# Shaping a nanobody against GlcG

The target is the GlcG protein from Pseudomonadota: MTDDDVKAMAAAAEAHAREHHWNVTIAIVDDGGHLLHLHRLEGAGASTAEMATGKARTAVLGRRETKVYEDTIKQGRTAFLSAPLTAMLEGGVPIFVGADIVGAVGVSGVKSEQDAQIARAGIAALGIENV

The starting nanobody, numbered sequentially along its chain, is: QVQLQESGGGLVQAGGSLRLSCTTSGLTFGGYRVSWFRQAPGEEREFVGAIYGSGVVTDYADSVKGRFTISRDNAKNTFYLQMNSLKTEDTAVYYCAARRALVRDRSESYYYWGQGTQVTVSS

Modelled complex:
Amino acid sequence: MTDDDVKAMAAAAEAHAREHHWNVTIAIVDDGGHLLHLHRLEGAGASTAEMATGKARTAVLGRRETKVYEDTIKQGRTAFLSAPLTAMLEGGVPIFVGADIVGAVGVSGVKSEQDAQIARAGIAALGIENV
Amino acid sequence: QVQLQESGGGLVQAGGSLRLSCTTSGLTFGGYRVSWFRQAPGEEREFVGAIYGSGVVTDYADSVKGRFTISRDNAKNTFYLQMNSLKTEDTAVYYCAARRALVRDRSESYYYWGQGTQVTVSS
Repeated sequence: MTDDDVKAMAAAAEAHAREHHWNVTIAIVDDGGHLLHLHRLEGAGASTAEMATGKARTAVLGRRETKVYEDTIKQGRTAFLSAPLTAMLEGGVPIFVGADIVGAVGVSGVKSEQDAQIARAGIAALGIENV
Repeated sequence: QVQLQESGGGLVQAGGSLRLSCTTSGLTFGGYRVSWFRQAPGEEREFVGAIYGSGVVTDYADSVKGRFTISRDNAKNTFYLQMNSLKTEDTAVYYCAARRALVRDRSESYYYWGQGTQVTVSS
């Protein structure tokens, strides 16, 4: 991921959040789960910085939306809580180019569905098909 | 195969306006970043600005901010460079180029280049 691509996703995610008056943290990570972008919007709680980062990292390492892990635990597989993954909460969305994972966006601060919506809005800025 | 073709260049007086077109084929607008560059004789090629297939525009070069605007028309597979308040220093060959967005390899993405169109700004 280039700096320009990260900036474009970050700007689009922020614009979507501001349009809805949602105060969130937006995190973008590379394919190894290392931080490329972190912005806590004014009004987002301090815990959202760590949560957004964790959602992004878990999404890229697990190669799936973090909602999958939340649903797995909700459906009764509580042993999964011992997995060495964090922030297994909806709002982390992986970025694919074809079969290749290239990174993820993690968002925290509003309802989990809204967090994921912001993440998808950021990814949509690049006009790629994201699986 | 991916092809880009610039058009709309020509001679214009300083203070005037000109719109360049970049017609594309073989390029799905999704997943590409289209850039405008320019090169004056004896100088290195200079980045002007870029747009994603989504319509998201990047920052412009400082030398053209406020005067140049990039846009697209998906129905025509065409990208535009609107140049206003032209100066003699804007005289150059203008190129459009495309690369894939989101490449995994840091070394680089492949660029597809147009042939260029001449813009000449007279005083």

All structures and binding effects described here are predicted by a model, and none is an experimental finding.

## CDR2 and CDR3 at the target's N-terminal region

Q: Binder Y52 in CDR2 hydrogen-bonds to target D5 and the backbone of D4 and D5, and rests against D5, A8 and L126. Binder R100 has no lasting contact. What do the swaps Y52->I and R100->Q do?

A: They bring a large predicted loss, so the starting design remains the reference, the best so far. The model cannot place the variant reliably. Isoleucine's lack of a hydroxyl may matter, though either swap could be responsible.

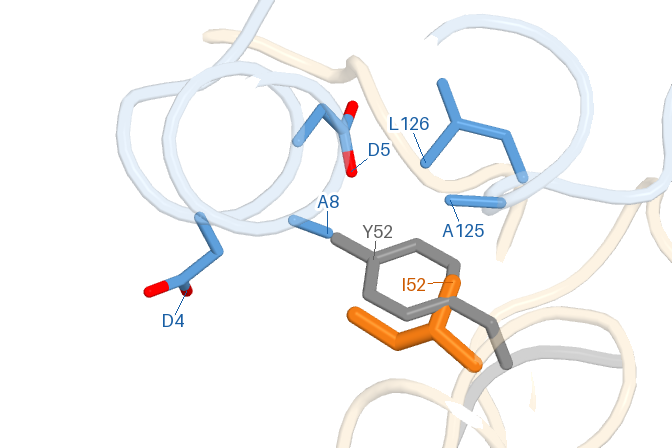
Y52->I overlaid on the earlier pose near target D4, D5 and L126, with the old side chain gray, the new orange and target residues blue. In every panel, a dashed line is a polar contact in that particular model; the text counts only contacts that most of the models share.

Q: What if Y52->E replaces the same tyrosine, while R104->F removes a CDR3 salt bridge to target D31?

A: This variant is far less likely to bind, by the model, and has no dependable pose. Glutamate would bring negative charge beside target D4 and D5, a plausible cause that this step does not isolate.

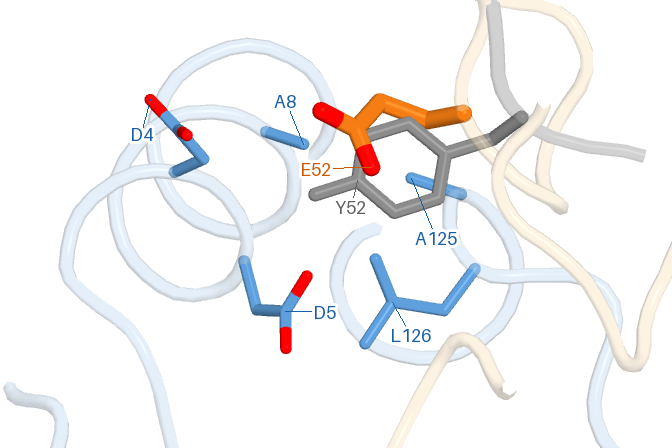
Y52->E overlaid on the earlier pose, with target D4, D5, A8 and L126.

## The CDR3 loop

Q: How does R104->G fare alone, deleting the side chain that pairs with target D31?

A: It gives a predicted gain and becomes the reference. The glycine only grazes target M1 and T2, so new contacts hardly explain the result. The salt bridge appears dispensable, and glycine may let the loop settle more comfortably.

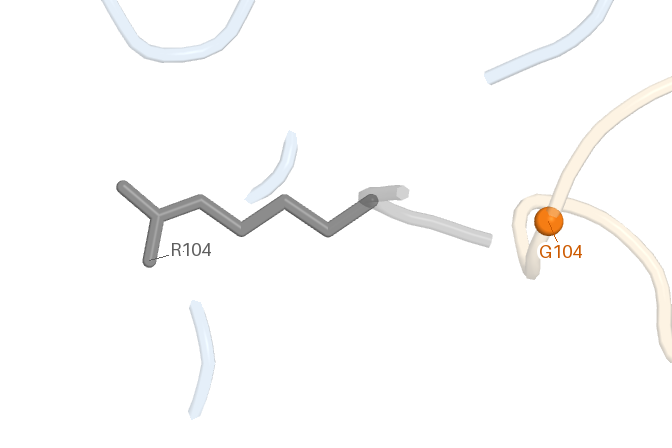
R104->G, with the old binder overlaid on the new pose and no target residue near enough to draw.

Q: Binder L102 nestles among target M1, D5, V97, V102, L126 and I128, and its backbone hydrogen-bonds to D5. What follows from L102->F?

A: Predicted binding is much weaker, and leucine stays. No convincing complex emerges. Both residues are hydrophobic, so the likely problem is shape: a broad, rigid ring may not fit where a branched leucine does.

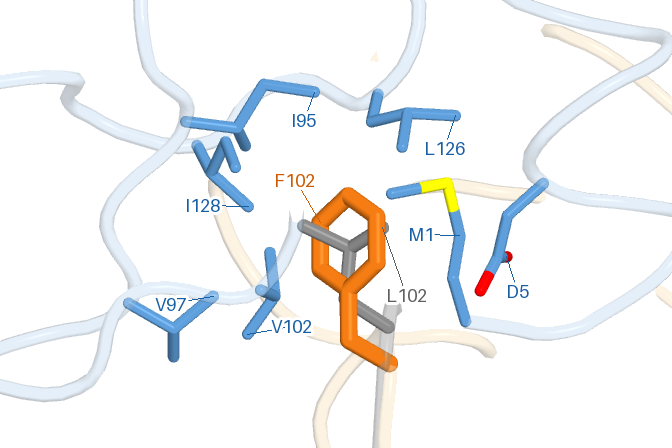
L102->F among target M1, D5, V97, V102, L126 and I128.

Q: Binder R99 bonds to target T2 and D5 in the starting design, but only brushes T2 in the reference. What does R99->G do?

A: The swap is predicted to be very damaging and is dropped, with the binder's position left uncertain. Arginine may offer useful positive charge near target D4 and D5, or glycine may loosen this part of the loop too much.

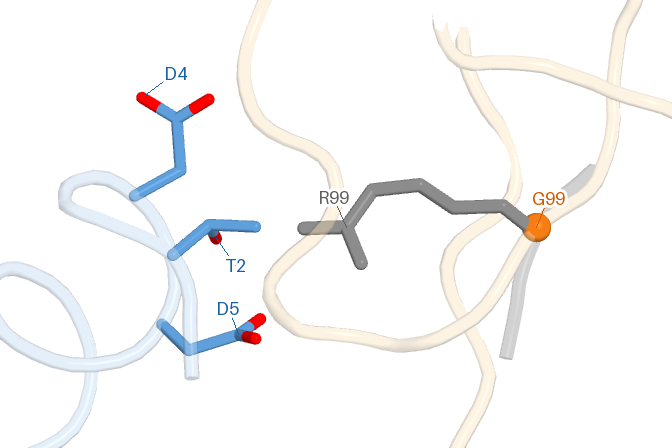
R99->G overlaid on the earlier pose beside target T2, D4 and D5.

Q: Binder R106 makes only glancing contact with target T2 and D3. What happens with R106->P?

A: A large predicted loss leaves the reference unchanged. The model finds no reliable arrangement. Proline both restricts the backbone and removes a positive charge near the target's acidic D3, D4 and D5, and either could matter.

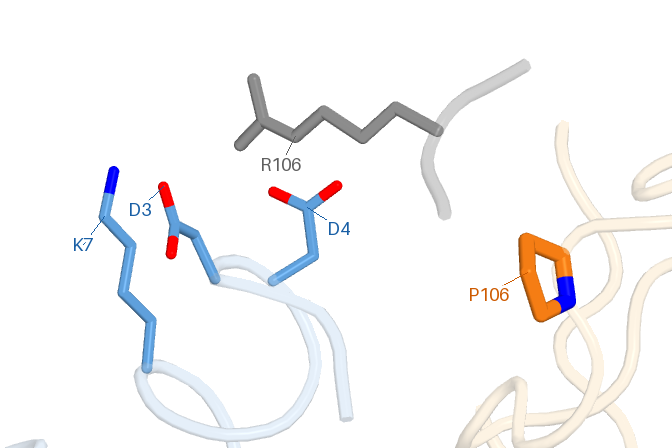
R106->P overlaid on the earlier pose near target D3, D4 and K7.

Q: And R106->Y, at that same light contact with target T2 and D3?

A: Predicted binding is again far weaker, with no trustworthy pose, so arginine stays. Tyrosine does not constrain the backbone as proline does, which makes the missing charge the simpler explanation for both steps.

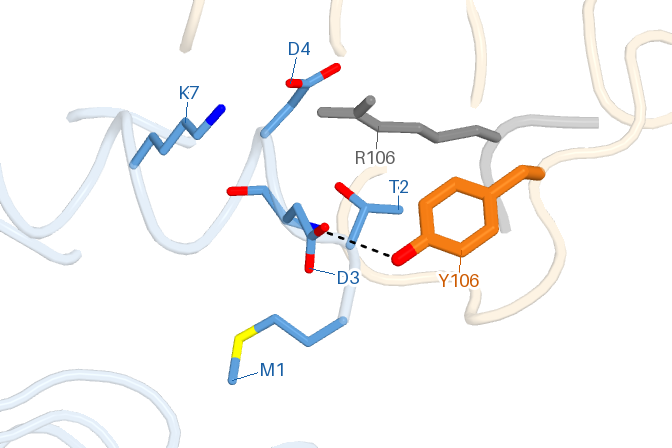
R106->Y beside target T2, D3, D4 and K7.

## Across the three binding loops

Q: Binder Y32 in CDR1 has no persistent target contact, and binder D105 in CDR3 just reaches target T2. What comes of Y32->H with D105->R?

A: Together they are predicted to be highly damaging, and neither is kept. The variant cannot be placed with confidence. The sparse original contacts do not explain this, though altered loop shapes might.

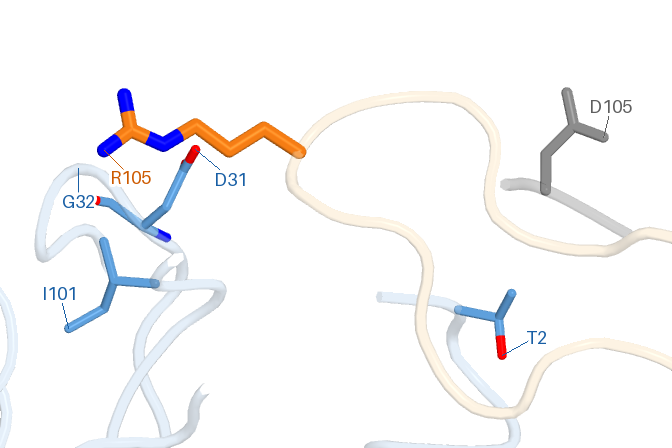
D105->R overlaid on the earlier pose, with target T2, D31, G32 and I101.

Q: Binder Y52 now hydrogen-bonds to the side chain and backbone of target D5 and lies against A8 and L126. Binder A101 skims target D5, V97, L126 and I128. How do Y52->S and A101->L fare?

A: The pair makes the nanobody much less likely to bind, by the model, and is set aside. No clear pose results. Serine keeps a hydroxyl but probably lacks tyrosine's reach, while leucine may crowd its surroundings. This step cannot separate the two.

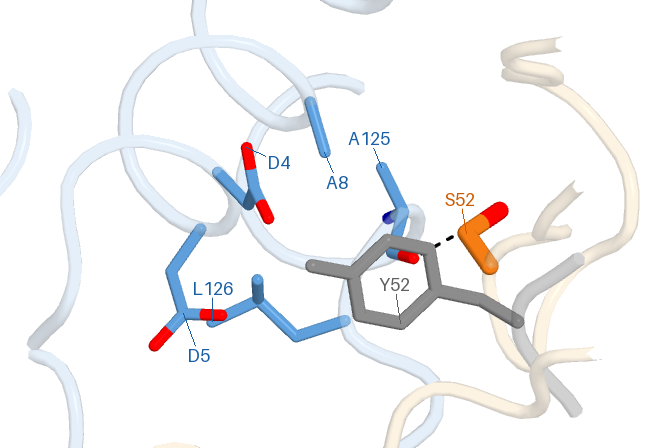
Y52->S with target D4, D5, A8 and L126.

Q: Binder V56 in CDR2 sits against target A125. What is the effect of V56->F?

A: Predicted binding is stronger, and the swap joins R104->G in the reference. The ring covers target A8, A11 and A12 as well as A125, although binder Y52 loses its hydrogen bond to the backbone of target D5. Alanines have small nonpolar side chains, which probably leave an open surface for a ring to lie on.

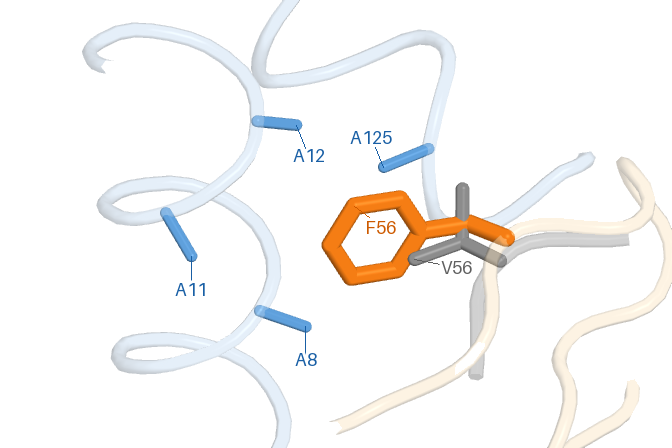
V56->F with target A8, A11, A12 and A125.

Q: Binder R33 in CDR1 leans on target D4 and forms a salt bridge with it, while binder V103 has no stable contact. What about R33->N with V103->I?

A: The result is a predicted loss, and the reference stands. The asparagine scarcely meets target D4. The isoleucine gains contact with target V97, and binder R99 with target T2, while binder Y52 and L102 gain hydrogen bonds to the target backbone at D5 and M1, respectively. The lost salt bridge may outweigh all this, although neither swap is tested alone.

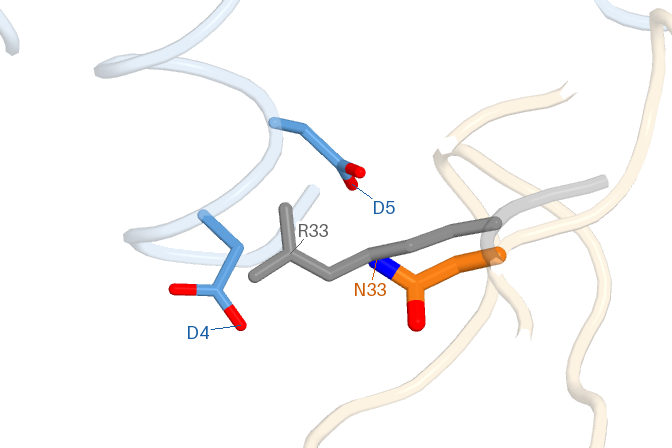
R33->N beside target D4 and D5.

Q: In CDR2, binder G53 lightly touches target L126, and binder V57 has no regular partner. What do G53->T and V57->Y bring?

A: They are predicted to be advantageous, and both enter the reference. Binder Y57 takes over target A8 and A11 from binder F56, while the threonine only brushes target L126 and G127. Binder Y52 regains its bond to the target D5 backbone and binder A101 settles against target L126, but a backbone hydrogen bond between binder G31 and target G127 disappears. The new ring on the alanines is a plausible cause, though the credit belongs to the pair.

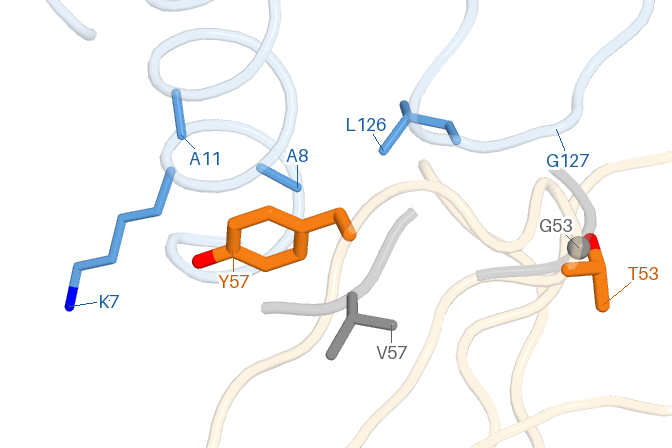
V57->Y and G53->T with target K7, A8, A11, L126 and G127.

Q: Binder Y52 hydrogen-bonds to target D5 and the backbone of D4 and D5, and still contacts A8 and L126. With other rings now in CDR2, what does Y52->P do?

A: Binding is far less likely, by the model, so tyrosine is retained. The variant has no credible pose. Proline may distort the loop, but it also shares something with isoleucine, glutamate and serine: none combines an aromatic ring with a far-reaching hydroxyl.

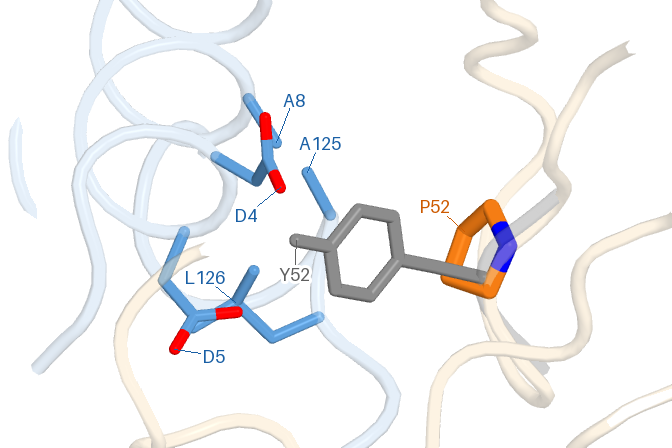
Y52->P overlaid on the earlier pose near target D4, D5, A8 and L126.

## The edges of the interface

Q: In the current reference, binder R106 forms a salt bridge with target D4. How does R106->F turn out?

A: It causes a large predicted loss and is discarded. Phenylalanine holds no consistent contact, and the binder shifts on the target. As with proline and tyrosine, the likely cause is the loss of positive charge beside an acidic patch.

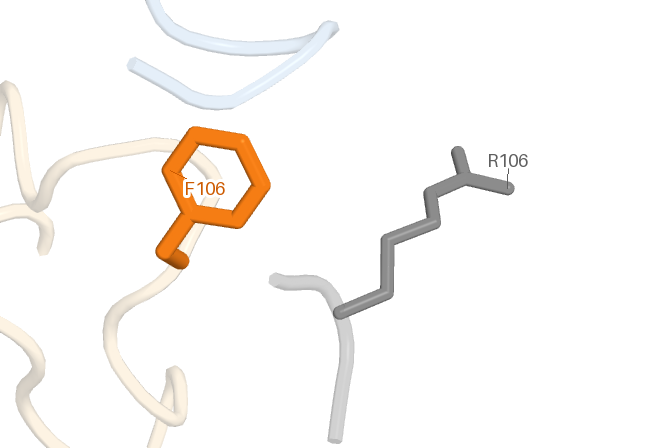
R106->F, with the old binder overlaid on the new pose and no target residue near enough to draw.

Q: Binder G31 grazes target L126, G127 and I128, and binder Y32 grazes L126. What results from G31->Q with Y32->M?

A: Predicted binding is much weaker, so the reference holds. Glutamine lies against target I128, while methionine finds no lasting partner. Binder R99 gains a hydrogen bond to target T2 and salt bridges to D4 and D5, but binder S54 and A101 lose their packing against target A125 and L126, respectively. These mixed changes do not readily explain so large a loss. Both steps that replace Y32 fare badly, hinting that it supports the loops, though neither isolates it.

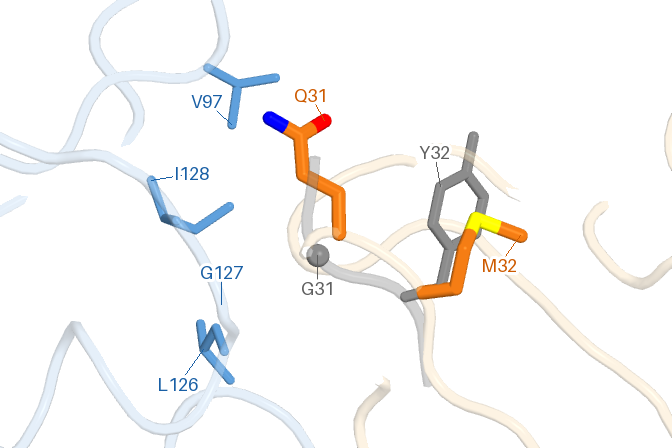
G31->Q and Y32->M with target V97, L126, G127 and I128.

## The whole interface

The best design carries G53->T, V56->F, V57->Y and R104->G. It has a confidently modelled interface and shows a large predicted gain over the start.

Its sequence is: QVQLQESGGGLVQAGGSLRLSCTTSGLTFGGYRVSWFRQAPGEEREFVGAIYTSGFYTDYADSVKGRFTISRDNAKNTFYLQMNSLKTEDTAVYYCAARRALVGDRSESYYYWGQGTQVTVSS

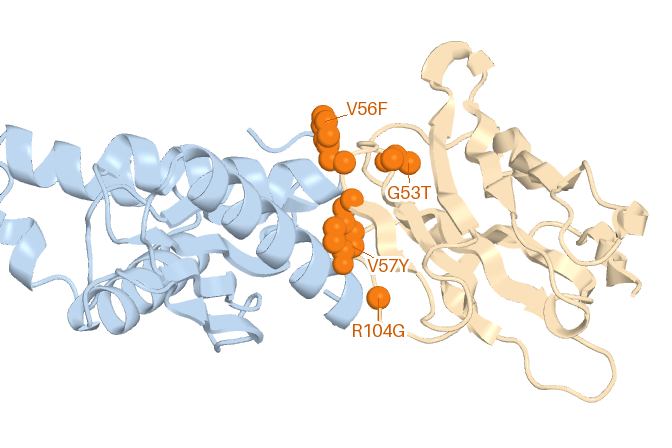
The final complex, with the target pale blue, the binder pale orange and side chains that differ from the start as orange spheres.

The predictions favor a binder with two anchors. Tyrosine at 52 hydrogen-bonds to target D4 and D5 while lying against A8 and L126, and leucine at 102 fits among target M1, V97, V102 and L126. Around them, binder S54 and A101 contact target A125 and L126, and aromatic rings at binder 56 and 57 appear to suit the alanine-rich helical surface, with Y57 tested only alongside T53.

The target's acidic stretch appears to favor arginine at binder 33 and 106, both paired with target D4, and also at 99. Binder 104 does better in the model as glycine. The predictions argue against replacing binder Y52, enlarging L102 to phenylalanine or removing R99 or R106, and, less certainly because those swaps come in pairs, against changing R33 or Y32.